How can a small helical protein cover exposed aromatic and aliphatic side chains without stranding the polar groups among them? That is the problem at this strand-and-loop site on a DUF1254 domain-containing protein from Bacillota.

Target: MITYANITPEFKDVVTPNVDTVYCAAFLELSQKPVVLSVPDTDDRYYEVQMMDAYTNTFASVGRRTTGTKAGQFAIVGPDWKGVLPSGLKAIKSPTNTAWLVGRVLSKGSHDEEEARRILRQITLTALGHEPAYRKTG

Starting minibinder: NDYSISAYILIKLMEKYDSEEEARKAFEEWKKEPEKMEKRRQIYEMIKGSEMEKFFLNKLKEEVEKLKDKYPDAEKAYENFLKFFKSLQ

Co-folded model of the target and the binder:
Amino acid sequence: MITYANITPEFKDVVTPNVDTVYCAAFLELSQKPVVLSVPDTDDRYYEVQMMDAYTNTFASVGRRTTGTKAGQFAIVGPDWKGVLPSGLKAIKSPTNTAWLVGRVLSKGSHDEEEARRILRQITLTALGHEPAYRKTG
Amino acid sequence: NDYSISAYILIKLMEKYDSEEEARKAFEEWKKEPEKMEKRRQIYEMIKGSEMEKFFLNKLKEEVEKLKDKYPDAEKAYENFLKFFKSLQ
């Protein structure tokens, strides 16, 4: 992830949030090269990396409820990229050349926040071709 | 401030449709979905004040520049966005 933030759960009209969650976010440019998402083994801790297109429509999710909690790598690929991915690397196709990623990791209250952040820091993005994605924002 | 994400969505719709009127109509329909408006706000709160915000705003400028020749009002929308952006700094 090229940024992250600890934010409170989204305010609900009638439900007070009862679980802390640590968050990270990224804005990807996919027209030139795929971006590889790497996730750690979270030891069954709940997490999700939600992927949204330019219109904020969700097109994929990586995490406990979808791909599981074991370590993995996923190439996020734009609609115009024509190259070939390394063998064995799973592809997630984005409908648009820009995408929003929002990662979240369960924190079981303030006493558990540091462990949740340690896991969050292991959720990383690498542009295929070895340039860090955060450098391309500047 | 969530205006920049809304501006980006409108610009992307102007790229998608053949006329500005169709794009603006689609944008008004997009705004009627409360979940999308709230998600937009959540995303901006996560990136504001960061290098990610700078990258996103530069991308927005690029997309407006691409549309200047397609729609007469694209340059005016860009100028209005720049005024709002400067007032927020």

All structures here are modelled, so every effect on binding is a prediction, not a measurement. Each candidate carries two binder substitutions and is compared with the parent sequence, the best design up to that point. Pairing means that neither substitution alone can take the credit or blame.

## Candidate 1

Q: Binder Tyr8 lies against target Phe27 and Ala54 and hydrogen-bonds to Thr98. Binder Trp30 hydrogen-bonds to the target's Tyr55 backbone. What do Y8S and W30F do?

A: The candidate ranks far worse, with no reliable bound arrangement. Serine lacks tyrosine's reach and phenylalanine lacks tryptophan's NH donor, so both hydrogen bonds are probably lost.

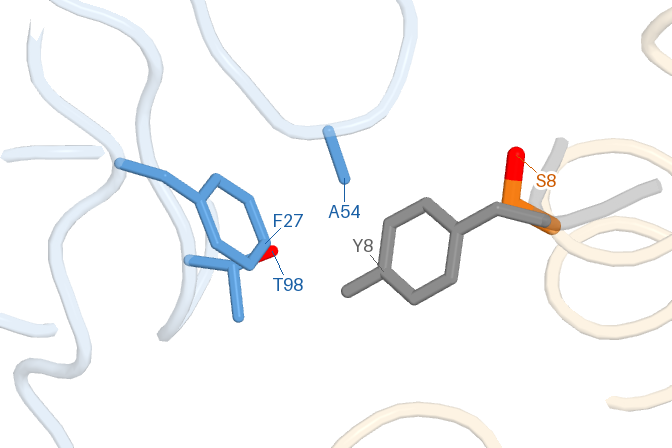
Y8S near target Phe27, Ala54 and Thr98, with the old side chain gray, the new one orange and target residues blue. Each close-up shows one of several predicted models, with close polar atoms joined by dashes; a bond that most other predictions lack is treated as absent in the text.

## Candidate 2

Q: Binder Ser50, in a loop, makes no lasting contact. Binder Lys59 touches target Phe27 and Thr98 and forms a salt bridge with Glu29. How do S50E and K59E fare?

A: They are predicted to be severely damaging, leaving the binder's placement uncertain. Reversing the charge at position 59 plausibly turns attraction to target Glu29 into repulsion.

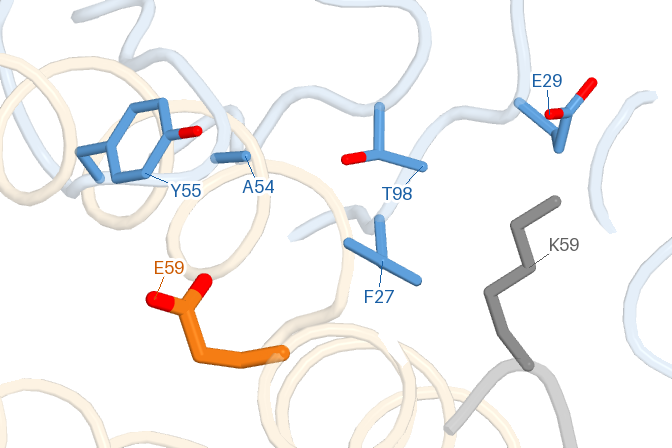
K59E near target Phe27, Glu29 and Thr98.

## Candidate 3

Q: Binder Lys12 rests on target Ala54 and Tyr55, and binder Met52 on target Ala26 and Phe27. What follows from K12I and M52L?

A: The modelled interface deteriorates sharply, and no dependable pose emerges. Both replacements branch, and may fit poorly where flexible chains lay.

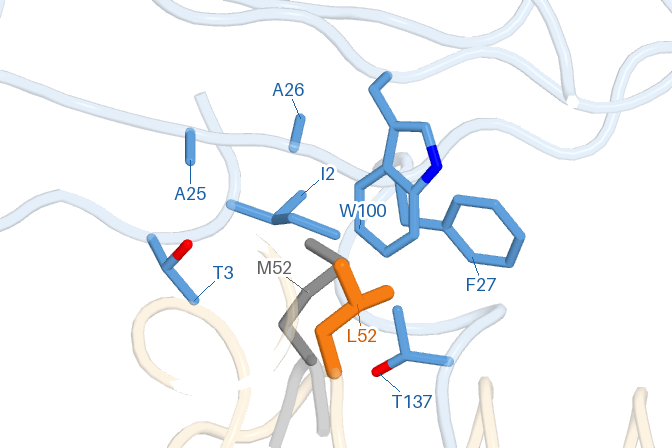
M52L near target Ala25, Ala26 and Phe27.

## Candidate 4

Q: Binder Lys36 hydrogen-bonds to target Asn57, while binder Phe55 meets target Phe27 and Glu29. What about K36E with F55W?

A: This is a much poorer predicted binder, without a credible pose. Glutamate cannot donate lysine's hydrogen bond, and tryptophan may crowd its neighbors.

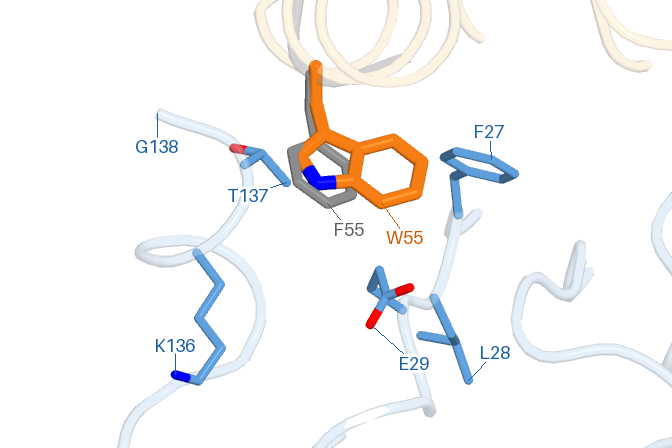
F55W near target Phe27 and Glu29.

## Candidate 5

Q: Binder Ser4 has no regular target partner, and binder Met52 contacts target Ala26 and Phe27. How do S4D and M52Q compare?

A: The candidate ranks far better and becomes the parent sequence. Binder Gln52 still touches target Ala26 and adds a hydrogen bond to the Phe27 backbone, which may anchor helix 4. Binder Asp4 makes no steady contact, but could stabilize the start of helix 1.

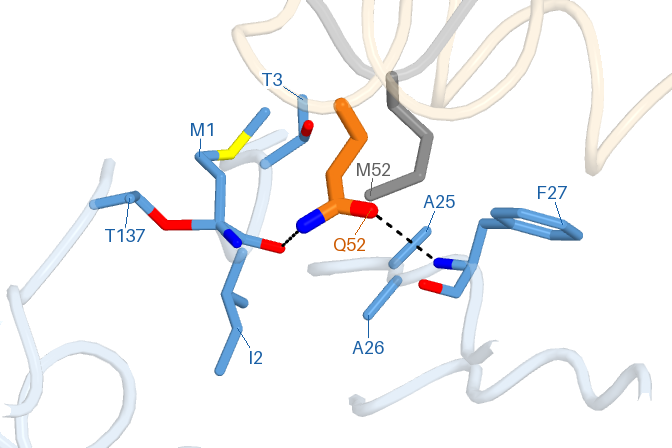
M52Q near target Ala26 and Phe27.

## Candidate 6

Q: Binder Lys12 lies along target Ala54 and Tyr55, and binder Arg40 hydrogen-bonds to target Thr56. What happens with K12A and R40V?

A: The design is predicted to bind much worse, and its position is unresolved. These short side chains probably cannot reach the target loop.

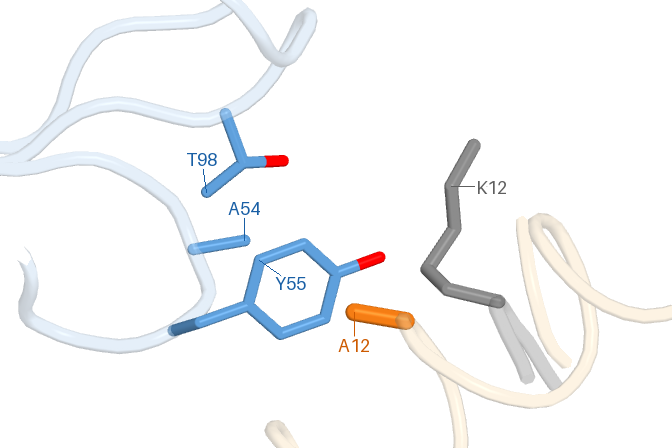
K12A near target Ala54, Tyr55 and Thr98.

## Candidate 7

Q: K12R alters the same binder lysine beside target Ala54 and Tyr55. F56Q replaces a binder ring touching target Phe27 and Trp100. What results?

A: The ranking drops steeply, with no trustworthy pose. Arginine preserves charge but changes shape, while glutamine likely gives up valuable aromatic packing.

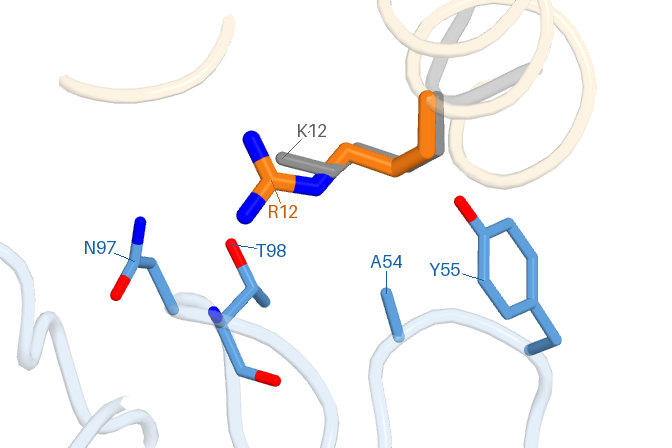
K12R near target Ala54, Tyr55 and Thr98.

## Candidate 8

Q: Binder Ser50 has no steady partner, whereas binder Phe56 contacts target Phe27 and Trp100. How do S50H and F56I perform?

A: The pair is predicted to be highly damaging, and the docking is uncertain. Hydrophobicity alone may not replace a flat ring at position 56, although both candidates changing Ser50 also fare badly.

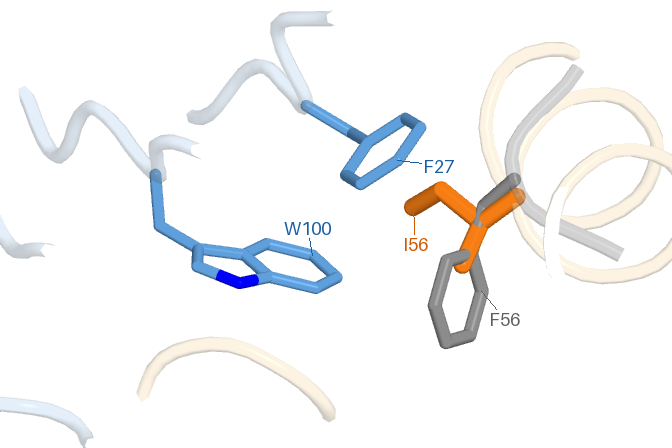
F56I near target Phe27 and Trp100.

## Candidate 9

Q: Binder Arg40 hydrogen-bonds to target Thr56. Binder Gln52 touches target Ala26 and bonds to the Phe27 backbone. What do R40I and Q52L bring?

A: They give a far poorer predicted binder with no settled placement. Neither new side chain can hydrogen-bond, a likely cost.

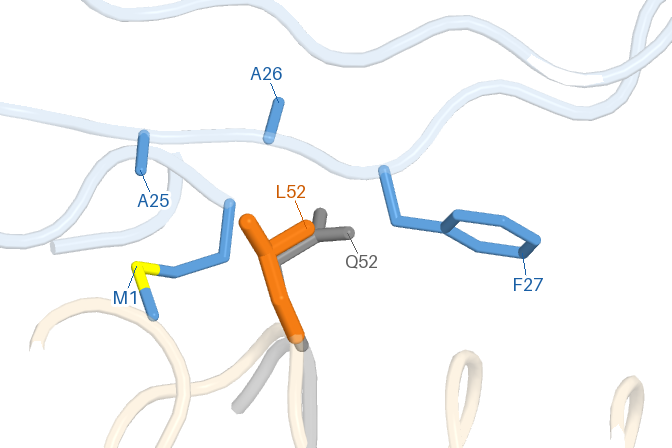
Q52L near target Ala25, Ala26 and Phe27.

## Candidate 10

Q: Binder Lys39 hydrogen-bonds to target Gln50 and touches Met52 and Thr56, close to the like-charged Arg104. Binder Gln52 engages target Ala26 and Phe27. What is expected of K39G with Q52Y?

A: The candidate ranks far worse and lacks a convincing pose. Glycine removes the lysine's contacts and may loosen helix 3, while tyrosine may be too bulky.

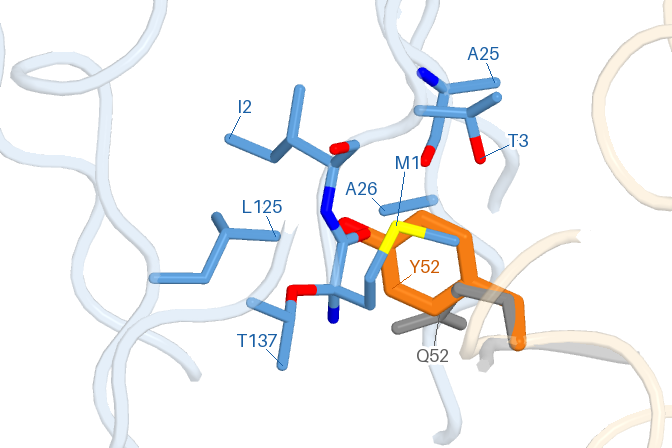
Q52Y near target Thr3, Ala25 and Ala26.

## Candidate 11

Q: Binder Lys36 and Arg40 hydrogen-bond to target Asn57 and Thr56, respectively. How does the interface respond to K36R and R40Y?

A: The modelled interface deteriorates greatly. Binder Arg36 only grazes target Asn57, and binder Tyr40 lies against target Trp100. That aromatic contact apparently cannot repay the lost bonds to the loop.

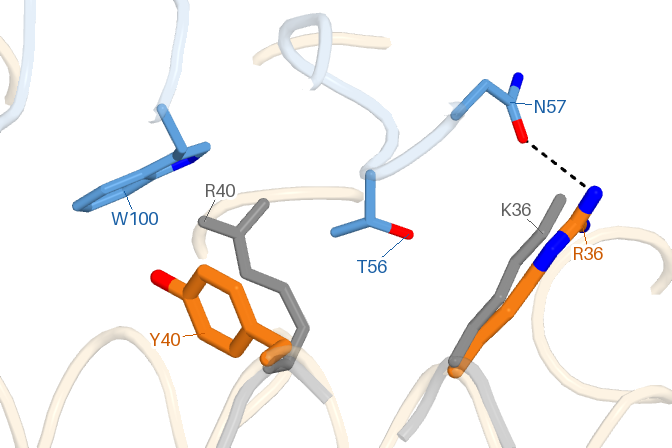
R40Y and K36R near target Thr56, Asn57 and Trp100.

## Candidate 12

Q: Binder Ile9 contacts target Tyr55, and binder Gln52 touches target Ala26 and bonds to the Phe27 backbone. Where do I9L and Q52L rank?

A: They rank worse. Binder Leu9 still meets target Tyr55, binder Leu52 covers target Ala25, Ala26 and Phe27, and binder Phe55 gains target Thr3. The added packing may not offset the missing hydrogen bond. Candidate 9 shares Q52L and falls further, suggesting that R40I costs more than I9L.

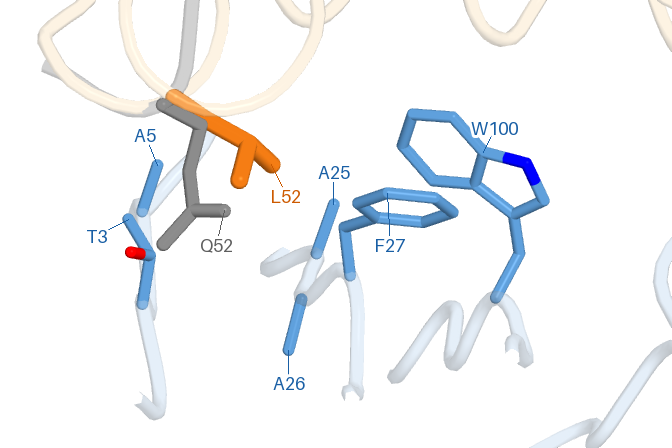
Q52L near target Thr3, Ala25, Ala26 and Phe27.

## Candidate 13

Q: Binder Lys36 bonds to target Asn57, while binder Glu51 has no persistent contact. What is the effect of K36E and E51D?

A: Binding is predicted to be much worse, with no reliable pose. K36E also appears in candidate 4, strengthening the suspicion that position 36 needs its donor.

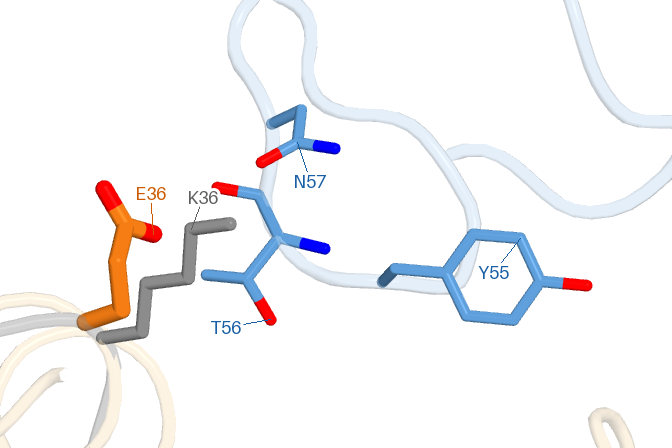
K36E near target Tyr55, Thr56 and Asn57.

## Candidate 14

Q: Binder Tyr44 makes no steady contact, and binder Gln52 engages target Ala26 and the Phe27 backbone. What comes of Y44F and Q52V?

A: The modelled interface improves, making this the parent sequence. Binder Phe44 now meets target Trp100, which also gains a hydrogen bond from binder Tyr8. Binder Val52 settles against target Thr3 and Tyr4. Compact valine and closer coverage of the tryptophan may together outweigh the loss of glutamine's bond.

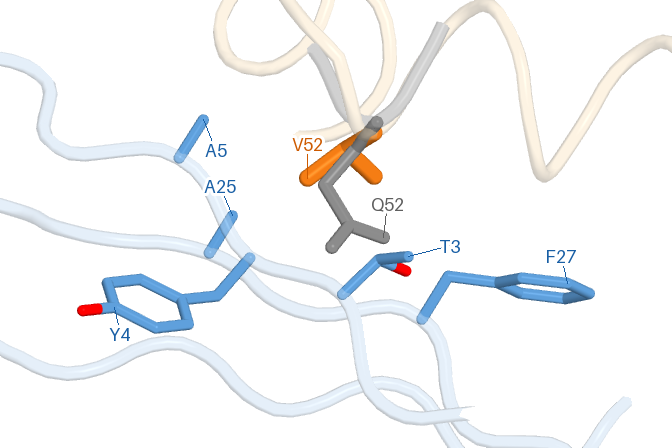
Q52V near target Thr3, Tyr4 and Phe27.

## Candidate 15

Q: Binder Arg40 now rests on target Thr56 and Trp100, and binder Val52 on target Thr3 and Tyr4. How do R40I and V52L fare?

A: The candidate is a much poorer predicted binder. Binder Ile40 keeps target Thr56 but loses Trp100, and binder Leu52 merely brushes target Thr8, Ala25 and Ala26. Isoleucine seems too short, and leucine ill-shaped for valine's place.

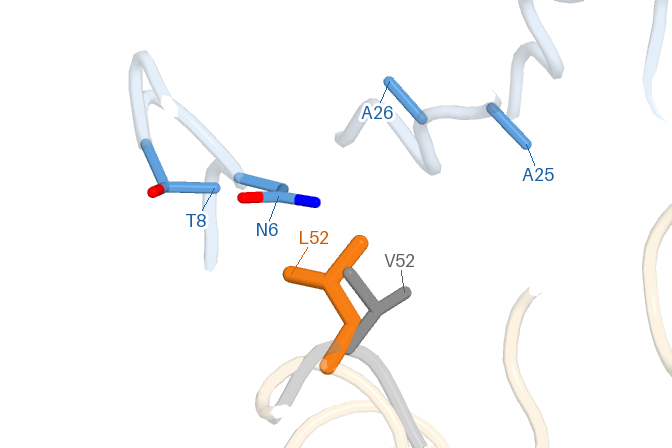
V52L near target Thr8, Ala25 and Ala26.

## Candidate 16

Q: Binder Tyr8 touches and hydrogen-bonds to target Trp100, while binder Arg40 spans target Thr56 and Trp100. What do Y8G and R40K do?

A: They are predicted to be very damaging, and no clear pose remains. Glycine forfeits the ring and hydroxyl, and lysine lacks arginine's flat end, so both may uncover the tryptophan.

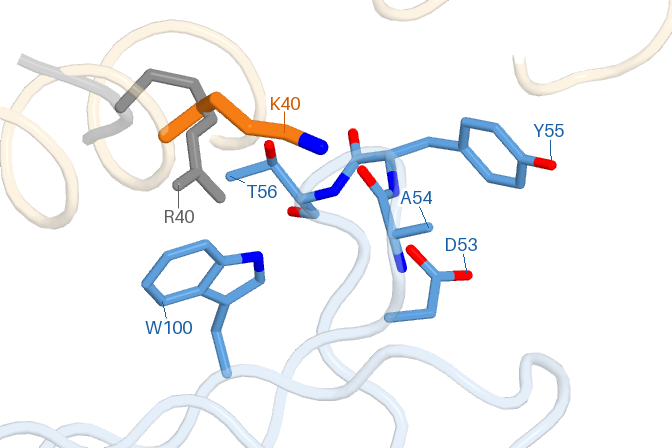
R40K near target Thr56 and Trp100.

## Candidate 17

Q: Binder Lys12 touches target Tyr55 and hydrogen-bonds to Thr98. Binder Met46 reaches target Ile7, Tyr23, Ala25 and Val102. What follows from K12A and M46L?

A: The design ranks far worse, and the binder shifts. Its Ala12 scarcely reaches target Tyr55, and its Leu46 retains only target Tyr23. Binder Val52 and Phe55 pick up target Ala26 and Tyr4, respectively, but binder Tyr8 loses its bond to target Trp100 and binder Arg40 its contact there. Shorter side chains probably unseat the interface.

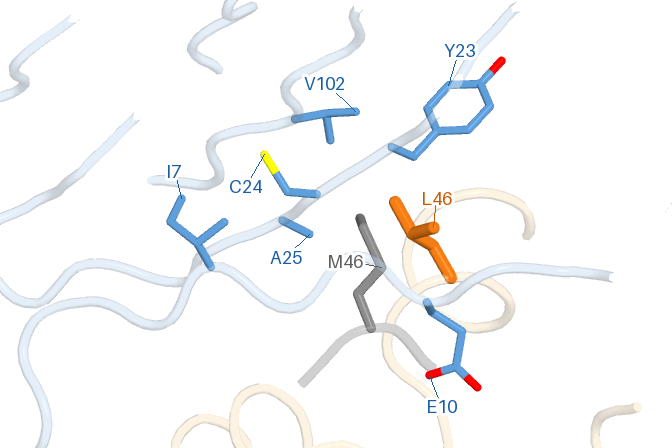
M46L near target Ile7, Tyr23, Ala25 and Val102.

## What the predictions favor

Candidate 14 is the best design overall. It differs from the start by S4D, Y44F and M52V, ranks far better, and has a confidently modelled interface.

Final minibinder: NDYDISAYILIKLMEKYDSEEEARKAFEEWKKEPEKMEKRRQIFEMIKGSEVEKFFLNKLKEEVEKLKDKYPDAEKAYENFLKFFKSLQ

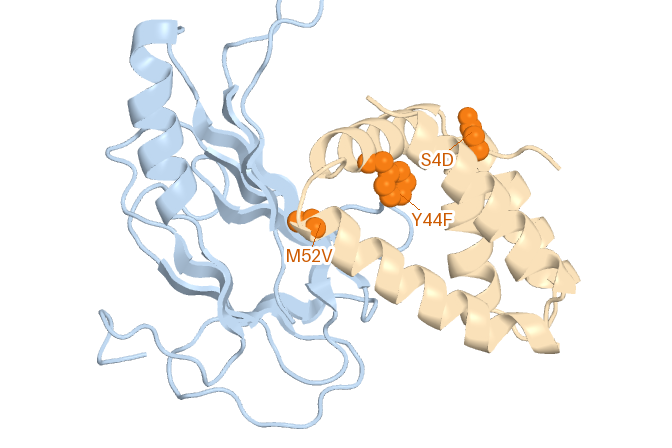
The final complex, with the target pale blue, the binder pale orange and side chains that differ from the start as orange spheres.

The predictions favor surrounding target Trp100 with aromatic and aliphatic groups: binder Tyr8, Ile43, Phe44, Ile47 and Phe56. Binder Phe55, Phe56 and Lys59 cover target Phe27, while flexible binder Met46 reaches across target Ile7, Tyr23, Ala25 and Val102.

Around the target loop from Tyr55 to Asn57, the models favor long side chains and hydrogen-bond donors: binder Lys12, Trp30, Lys36, Lys39 and Arg40. At binder position 52, compact valine or hydrogen-bonding glutamine accompanies the gains, whereas every candidate with leucine or tyrosine ranks worse.

Allowing for the paired substitutions, the predictions argue against stripping rings from binder positions 8 and 56, reversing the charge at 36 or 59, and shortening 12, 39, 40 or 46. Even lysine–arginine exchanges appear only in poorer predicted binders, suggesting that shape matters here as well as charge.